Editing a minibinder against GTP cyclohydrolase 1

The target was GTP cyclohydrolase 1 from Hydrogenobaculum sp.

Target sequence: MIDKEKIIEGIKLFLEGIGEDITREGIKETPERVAKMWEEFEKERSFDFKLFEEYSNYSEMIIVKDIPFYSMCEHHLLPFFGKAHIAYIPNKKICGLSKLVRTVRAMALKPQVQERLTEEIADIVQKELEPMGVGVVIEAEHLCMSMRGVRSPGHCTVTSSLRGNFLSDIRTKEEFFKLIRQ

Starting binder sequence: GKHANEIYTAYRRYKGKELWLDIDGDRVTLTVIDKDGNRKTVRFKLTDEEDPDDAEKLLLAMAQ

Predicted starting complex, target first:
Amino acid sequence: MIDKEKIIEGIKLFLEGIGEDITREGIKETPERVAKMWEEFEKERSFDFKLFEEYSNYSEMIIVKDIPFYSMCEHHLLPFFGKAHIAYIPNKKICGLSKLVRTVRAMALKPQVQERLTEEIADIVQKELEPMGVGVVIEAEHLCMSMRGVRSPGHCTVTSSLRGNFLSDIRTKEEFFKLIRQ
Amino acid sequence: GKHANEIYTAYRRYKGKELWLDIDGDRVTLTVIDKDGNRKTVRFKLTDEEDPDDAEKLLLAMAQ
């Protein structure tokens, strides 16, 4: 999937295009380091979604919050980063909580848009756990806003995706948002 | 370590109790709040052979 030689050549051309001398000591290895970094990101995208074998029938919300993530905005390839919060109300399937954390990381380590990242996480949880409902909230700072244009440090863009009874039941929705703040 | 990038908080209700799990790398805090509001907190470090799912199992056992 990753073509390391294409990345190396592309980064060399990029650096030349912005006027850098690609032979200078501080930058001559940068194309190879960028390619290696993207190989590492690709490795992070794969994991086994393991379900708990012993399942009790709950209808109570399970939430994992304050999951840190780093991603890259596909518009300019500048970072956005922040925290993700995931909750579901199980039907018959429950996973280990680390699987939810790894899902965030896997979906974030590629060119992204925050809204799509939020929806993709909700889609995976819905597909793998078939829950009564899902809630996903992402809070992020976008460096394109902090470094370009407005220069508004500390801003936070919030996106959400609510499925099933997180969408249809106001008490579930309110409980989810209350728990995120605690 | 193996757990250096793991930072999050999890919550669930279980058998009428509130269960909190806080992960900060290899450091785990488990909190059980019973029906009367009494709080029990346990803190420990995960070994390299353990993961946060092992801590989750312990939290559920504390709530028995």

All structures, and all verdicts on whether an edit helped, hurt or preserved binding, were computed rather than measured.

The first step was Y8E, in the binder's first strand, where the tyrosine had rested against the target's V64, I67 and V101. Predicted affinity fell sharply, and the starting sequence remained the working design. The variant could not be placed reliably on the target, probably because a charged carboxylate is costly to bury against hydrophobic side chains.

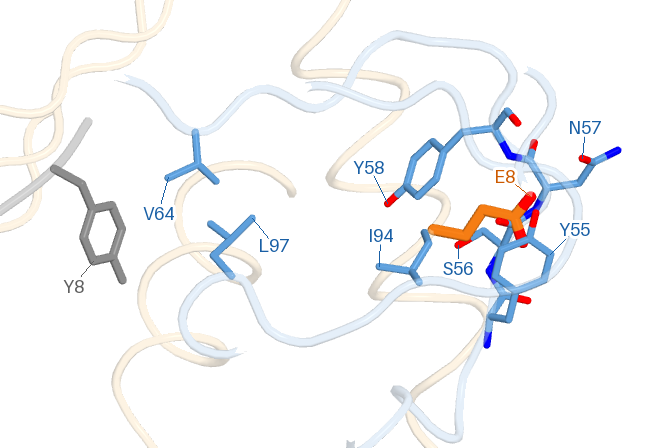
Y8E overlaid on the earlier pose near target V64, I94 and L97, with the old side chain gray, the new one orange and target residues blue. The close-ups each come from a single predicted structure, whose polar contacts are dashed; the text goes by what most predictions agree on, which may be fewer bonds.

Next came E56Q, in the binder's helix. The glutamate had lain against target F52 and L97 and hydrogen-bonded to the L97 backbone. Predicted affinity increased, and this variant became the working design. Glutamine kept those contacts and added a hydrogen bond to the backbone of target C95. A neutral amide, able both to donate and to accept hydrogen bonds, plausibly suited this partly hydrophobic site better than a charge.

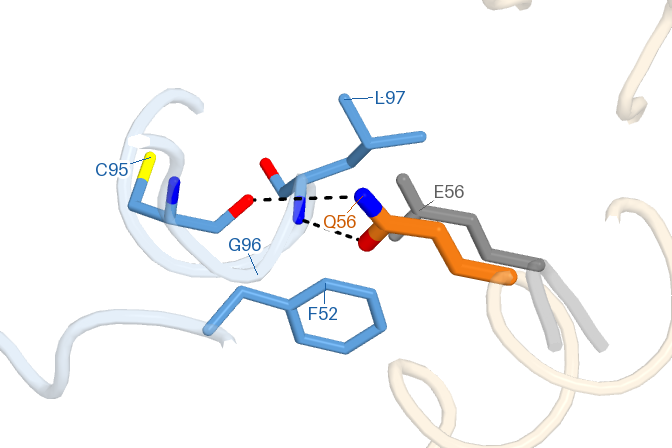
E56Q with target F52, C95, G96 and L97.

Y8N replaced the tyrosine covering target V64 and V101. The modelled interface deteriorated greatly, and the edit was dropped. Asparagine only grazed that patch, while binder D53 lost its salt bridge to target K99. Though uncharged, asparagine was probably too short and polar to cover the valines.

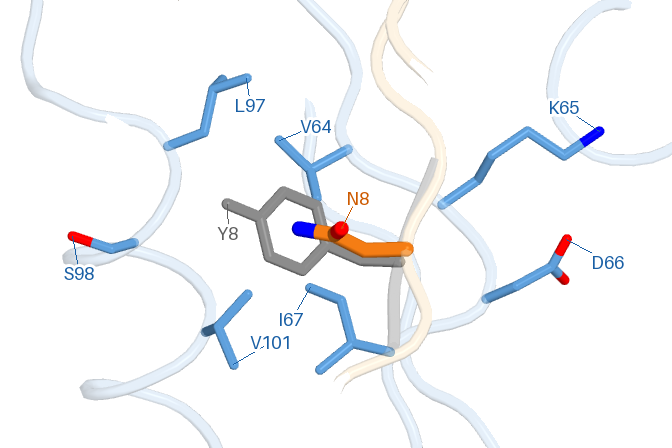
Y8N with target V64, K65, D66 and V101.

Y8M+D53E changed the same tyrosine along with a helix aspartate. Binder D53 had hydrogen-bonded to the target's L97 and S98 backbone and the S98 side chain, and paired with K99. Predicted affinity dropped steeply, so neither edit was kept. No dependable pose emerged. The longer glutamate may have overshot the aspartate's partners, but this step alone could not separate the two edits.

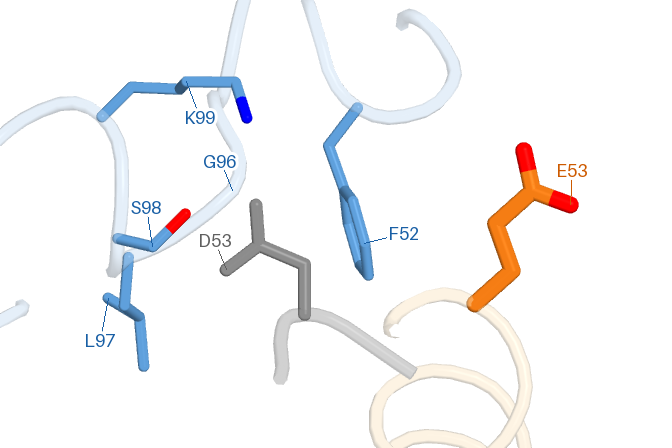
D53E overlaid on the earlier pose, with target G96, L97, S98 and K99.

E6R reversed the charge of a binder loop residue that, in the working design, only brushed target V101 and R105. Predicted affinity held about level, and E6 stayed. Arginine found no lasting partner, and the salt bridge from binder R13 to target E60 disappeared. The loop position apparently contributed little.

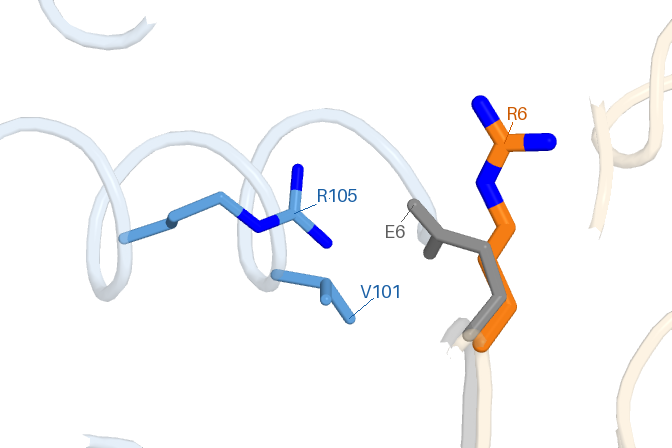
E6R with target V101 and R105.

R12E reversed a charge in the binder's first strand, where arginine had leaned on target I62. A large fall in predicted affinity ruled it out. The binder had no convincing placement. Glutamate offers less hydrocarbon to lay against isoleucine, and nearby target E60 may have repelled it.

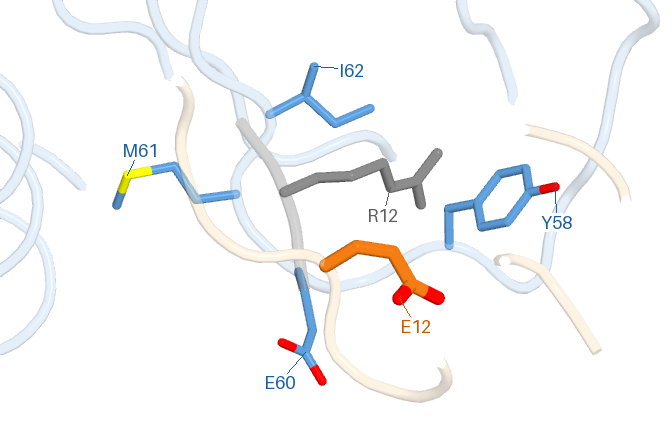
R12E overlaid on the earlier pose, with target Y58, E60 and I62.

Y8F+T9F altered the tyrosine over target V64 and V101 and its neighbour, a threonine that lay against target K65 and shared a backbone hydrogen bond with it. Predicted affinity decreased, and the pair was discarded. Both phenylalanines preserved those contacts, and F9 also reached target D66, but binder A10 lost touch with target V64 and the R13 bridge to target E60 went. Added bulk may have shifted the strand, or the tyrosine hydroxyl may have mattered; neither edit was tested alone.

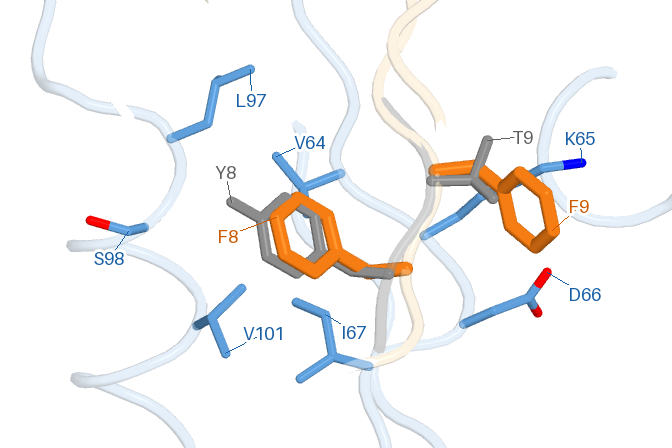
Y8F+T9F with target V64, K65, D66 and V101.

Y11V shortened a binder residue that touched target L179 and made a backbone hydrogen bond with target I63. The modelled interface was about as good as before, and the working design kept Y11. Valine gave up L179 but retained the hydrogen bond, while binder W20 met target K65. Strand pairing seemed to matter more here than the ring.

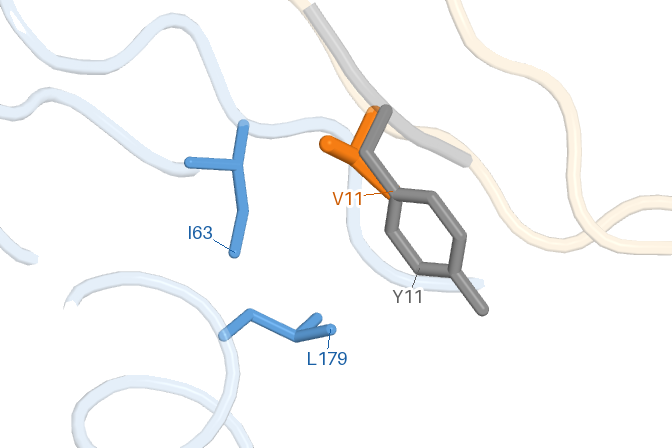
Y11V with target I63 and L179.

T9A trimmed the binder threonine paired with target K65. Predicted affinity fell a long way, and T9 stayed. No trustworthy pose was found. Alanine can make the same backbone bond, so the likelier cause was its weaker preference for a strand, or lost packing against the lysine.

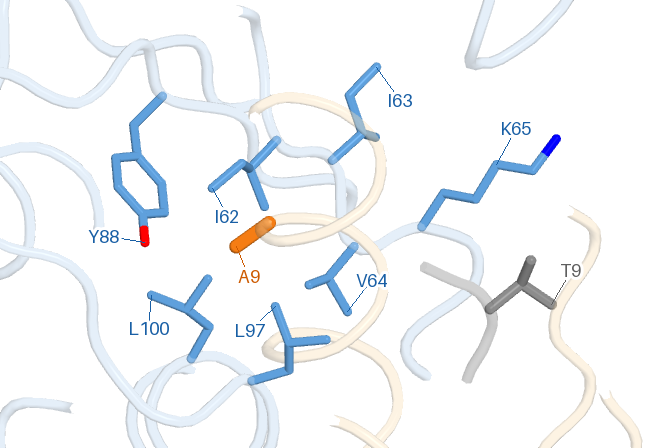
T9A overlaid on the earlier pose, with target I63, V64 and K65.

T9P put proline at that same contact with target K65. The modelled interface deteriorated severely, and the edit was set aside. The pose was again uncertain. Proline lacks a backbone NH and distorts strands, which would be expected to disrupt the pairing.

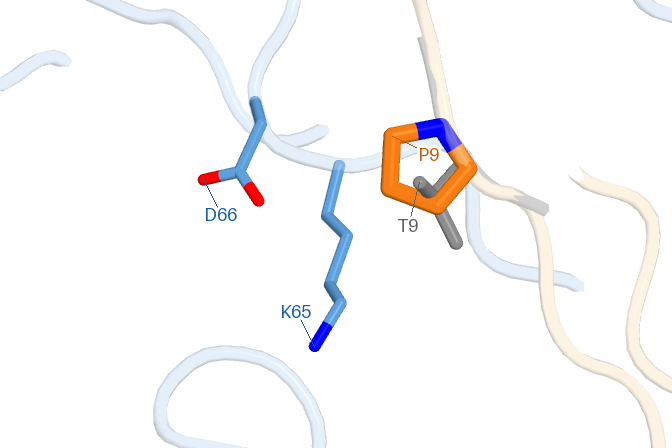
T9P with target K65 and D66.

Y8M was then tried alone on the tyrosine over target V64 and V101. Predicted affinity decreased, leaving the working design unchanged. Methionine still covered both valines, though binder Q56 lost contact with target F52. A flexible hydrophobic chain seemed a better stand-in than a polar one, yet poorer than the flat ring. The decline was milder than with Y8M+D53E, suggesting that D53E had added damage of its own.

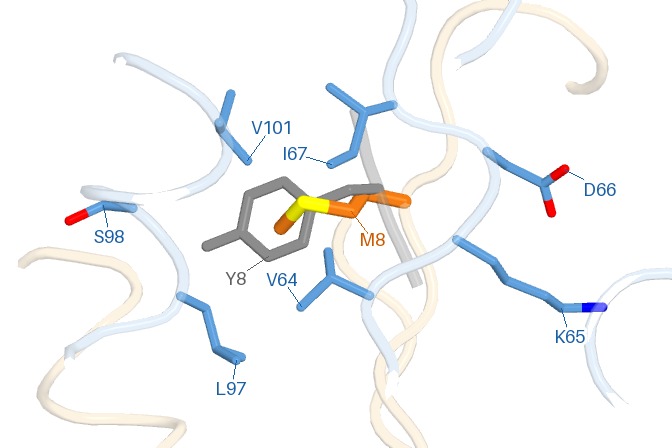
Y8M with target V64, I67 and V101.

L60F enlarged a binder helix residue that had no consistent contact with the target. Predicted affinity barely moved, and the edit was not adopted. The ring reached target Y55, while the R13 bridge to target E60 was lost. A new contact at the rim evidently did not guarantee a gain.

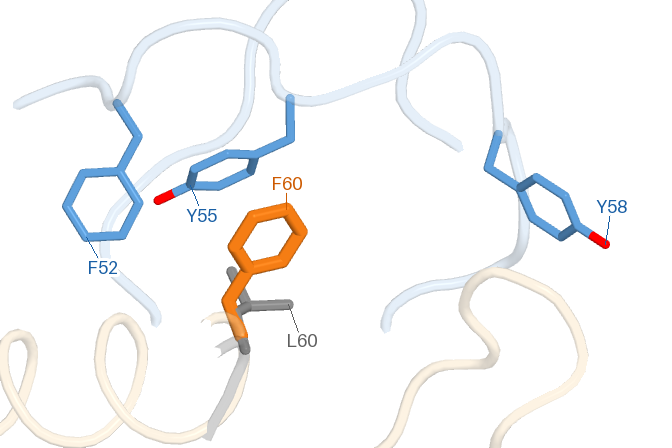
L60F with target F52, Y55 and Y58.

D53Y replaced the binder aspartate engaged with target G96, L97, S98 and K99. Predicted affinity fell, and D53 was retained. Tyrosine settled against target I94 and L97, but the aspartate's polar network vanished, as did binder Q56's hydrogen bonds to the target backbone. New packing apparently could not replace a small carboxylate seated at the start of a target helix, where backbone NH groups need partners.

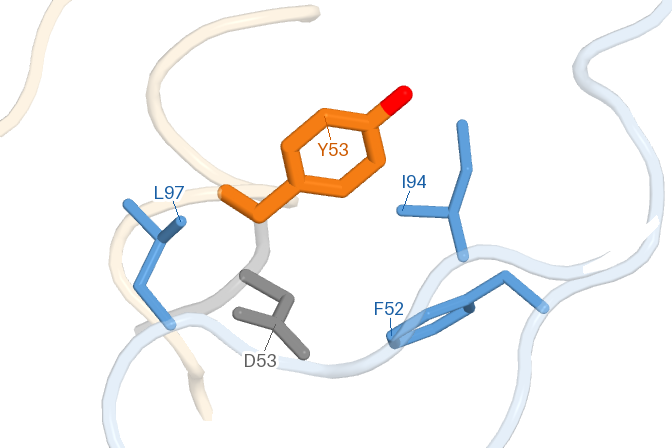
D53Y with target F52, I94 and L97, the old binder overlaid on the new pose.

T9Q gave a longer polar side chain to the binder position facing target K65. The modelled interface deteriorated drastically, and the edit was rejected. With no reliable pose, the cause could only be inferred: like alanine, glutamine lacks the branch near the backbone that helps threonine favor a strand.

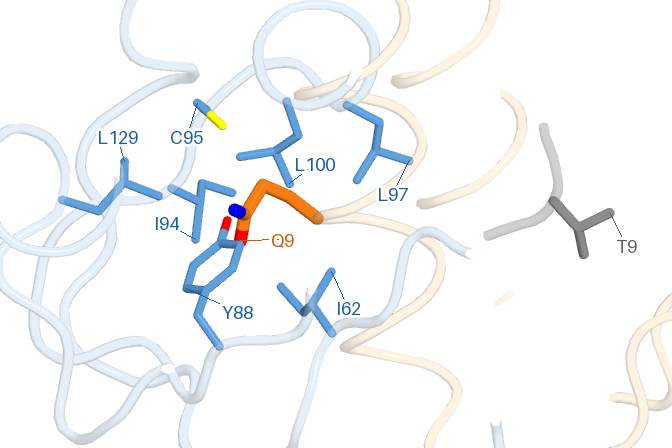
T9Q overlaid on the earlier pose, with target I62, I94 and L97.

T9V exchanged the hydroxyl of that threonine, beside target K65, for a methyl group. Predicted affinity was essentially unchanged, and T9 stayed. Valine preserved both the backbone bond and the packing, suggesting that shape mattered more than the hydroxyl. Valine, threonine and phenylalanine all favor strands, and all had kept the pairing, unlike alanine, glutamine and proline.

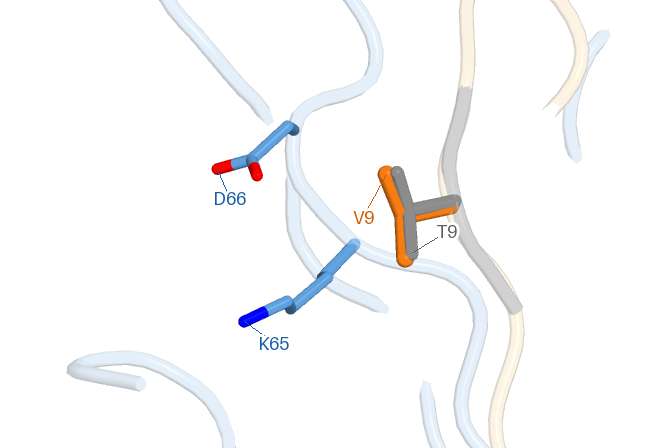
T9V with target K65 and D66.

R12F put a ring in place of the binder arginine resting on target I62. Predicted affinity rose, and the edit joined E56Q in the working design. Phenylalanine lay against both Y58 and I62 of the target, binder R13 gained a backbone hydrogen bond to Y58, and binder W20 reached target Q182, although Q56 lost its bond to target C95. The site seemed to reward hydrophobic surface, which also fitted the result with glutamate.

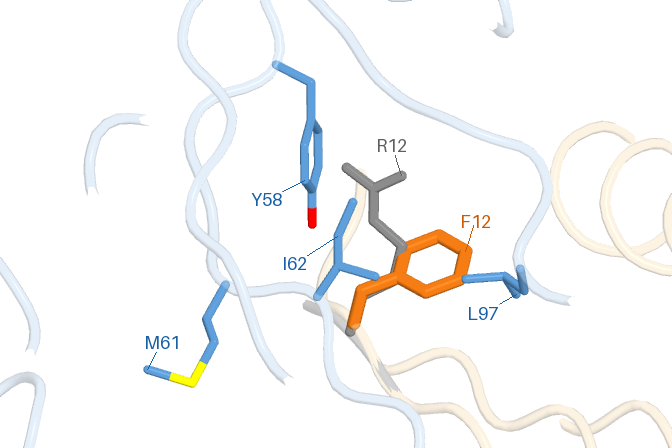
R12F with target Y58, M61, I62 and L97.

N5G+I7S changed a binder loop asparagine that skimmed target R105 and the strand isoleucine that lay on target P68. The modelled interface improved, and both edits were carried forward. G5 only grazed P68, and S7 lightly touched target D66, I67 and P68. These faint contacts did not explain the gain, and neither edit could be credited alone.

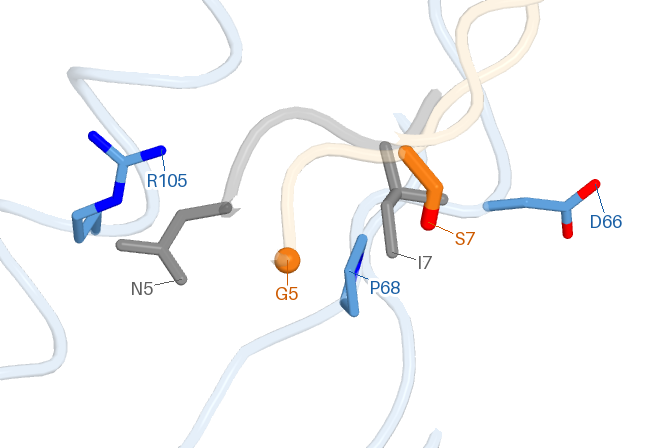
N5G+I7S with target D66, P68 and R105.

E6D+F12H altered the binder glutamate, by then salt-bridged to target R105, and the phenylalanine against target Y58 and I62. Predicted affinity decreased, so the working design stood. Aspartate kept the salt bridge, and histidine kept both packing partners while adding a hydrogen bond to Y58. The more polar ring may have suited the patch less well, but the shorter acid could also have contributed.

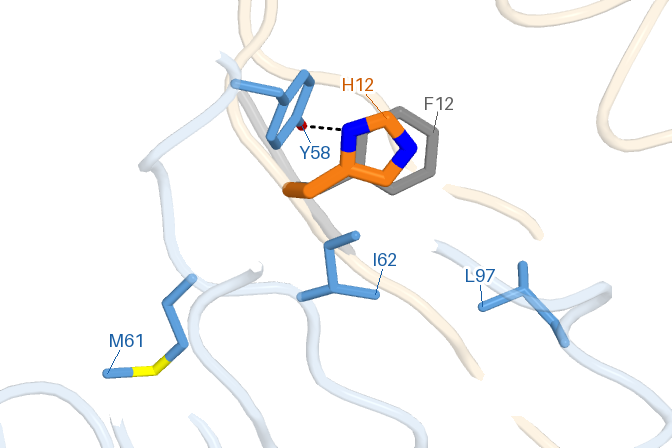
F12H with target Y58, M61, I62 and L97.

The best design overall carried N5G+I7S+R12F+E56Q. Its predicted affinity was far above that of the starting binder, and its interface was modelled with confidence.

Final binder sequence: GKHAGESYTAYFRYKGKELWLDIDGDRVTLTVIDKDGNRKTVRFKLTDEEDPDDAQKLLLAMAQ

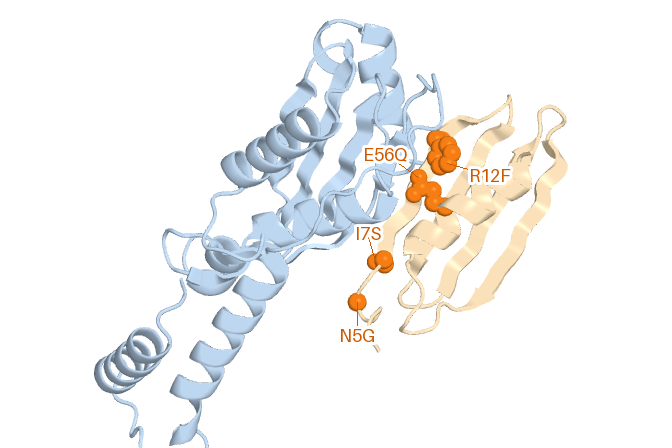
The final complex, with the target pale blue, the binder pale orange and side chains that differ from the start as orange spheres.

The predictions favored a binder strand paired through the backbone of positions 9 and 11 with target K65 and I63. Along it, they preferred tyrosine at 8 over target V64, I67 and V101, threonine or valine at 9, and phenylalanine at 12 against target Y58 and I62. In the binder's helix, they favored aspartate at 53 for target L97, S98 and K99, and neutral glutamine at 56 beside target F52 and L97. Glycine at 5 and serine at 7 were favored as a pair, while positions 6, 11 and 60 each tolerated a substitution. The changes to avoid, by the same predictions, were small polar or acidic residues at 8, with methionine a lesser loss; alanine, proline or glutamine at 9; an acid at 12; and tyrosine, or probably glutamate, at 53.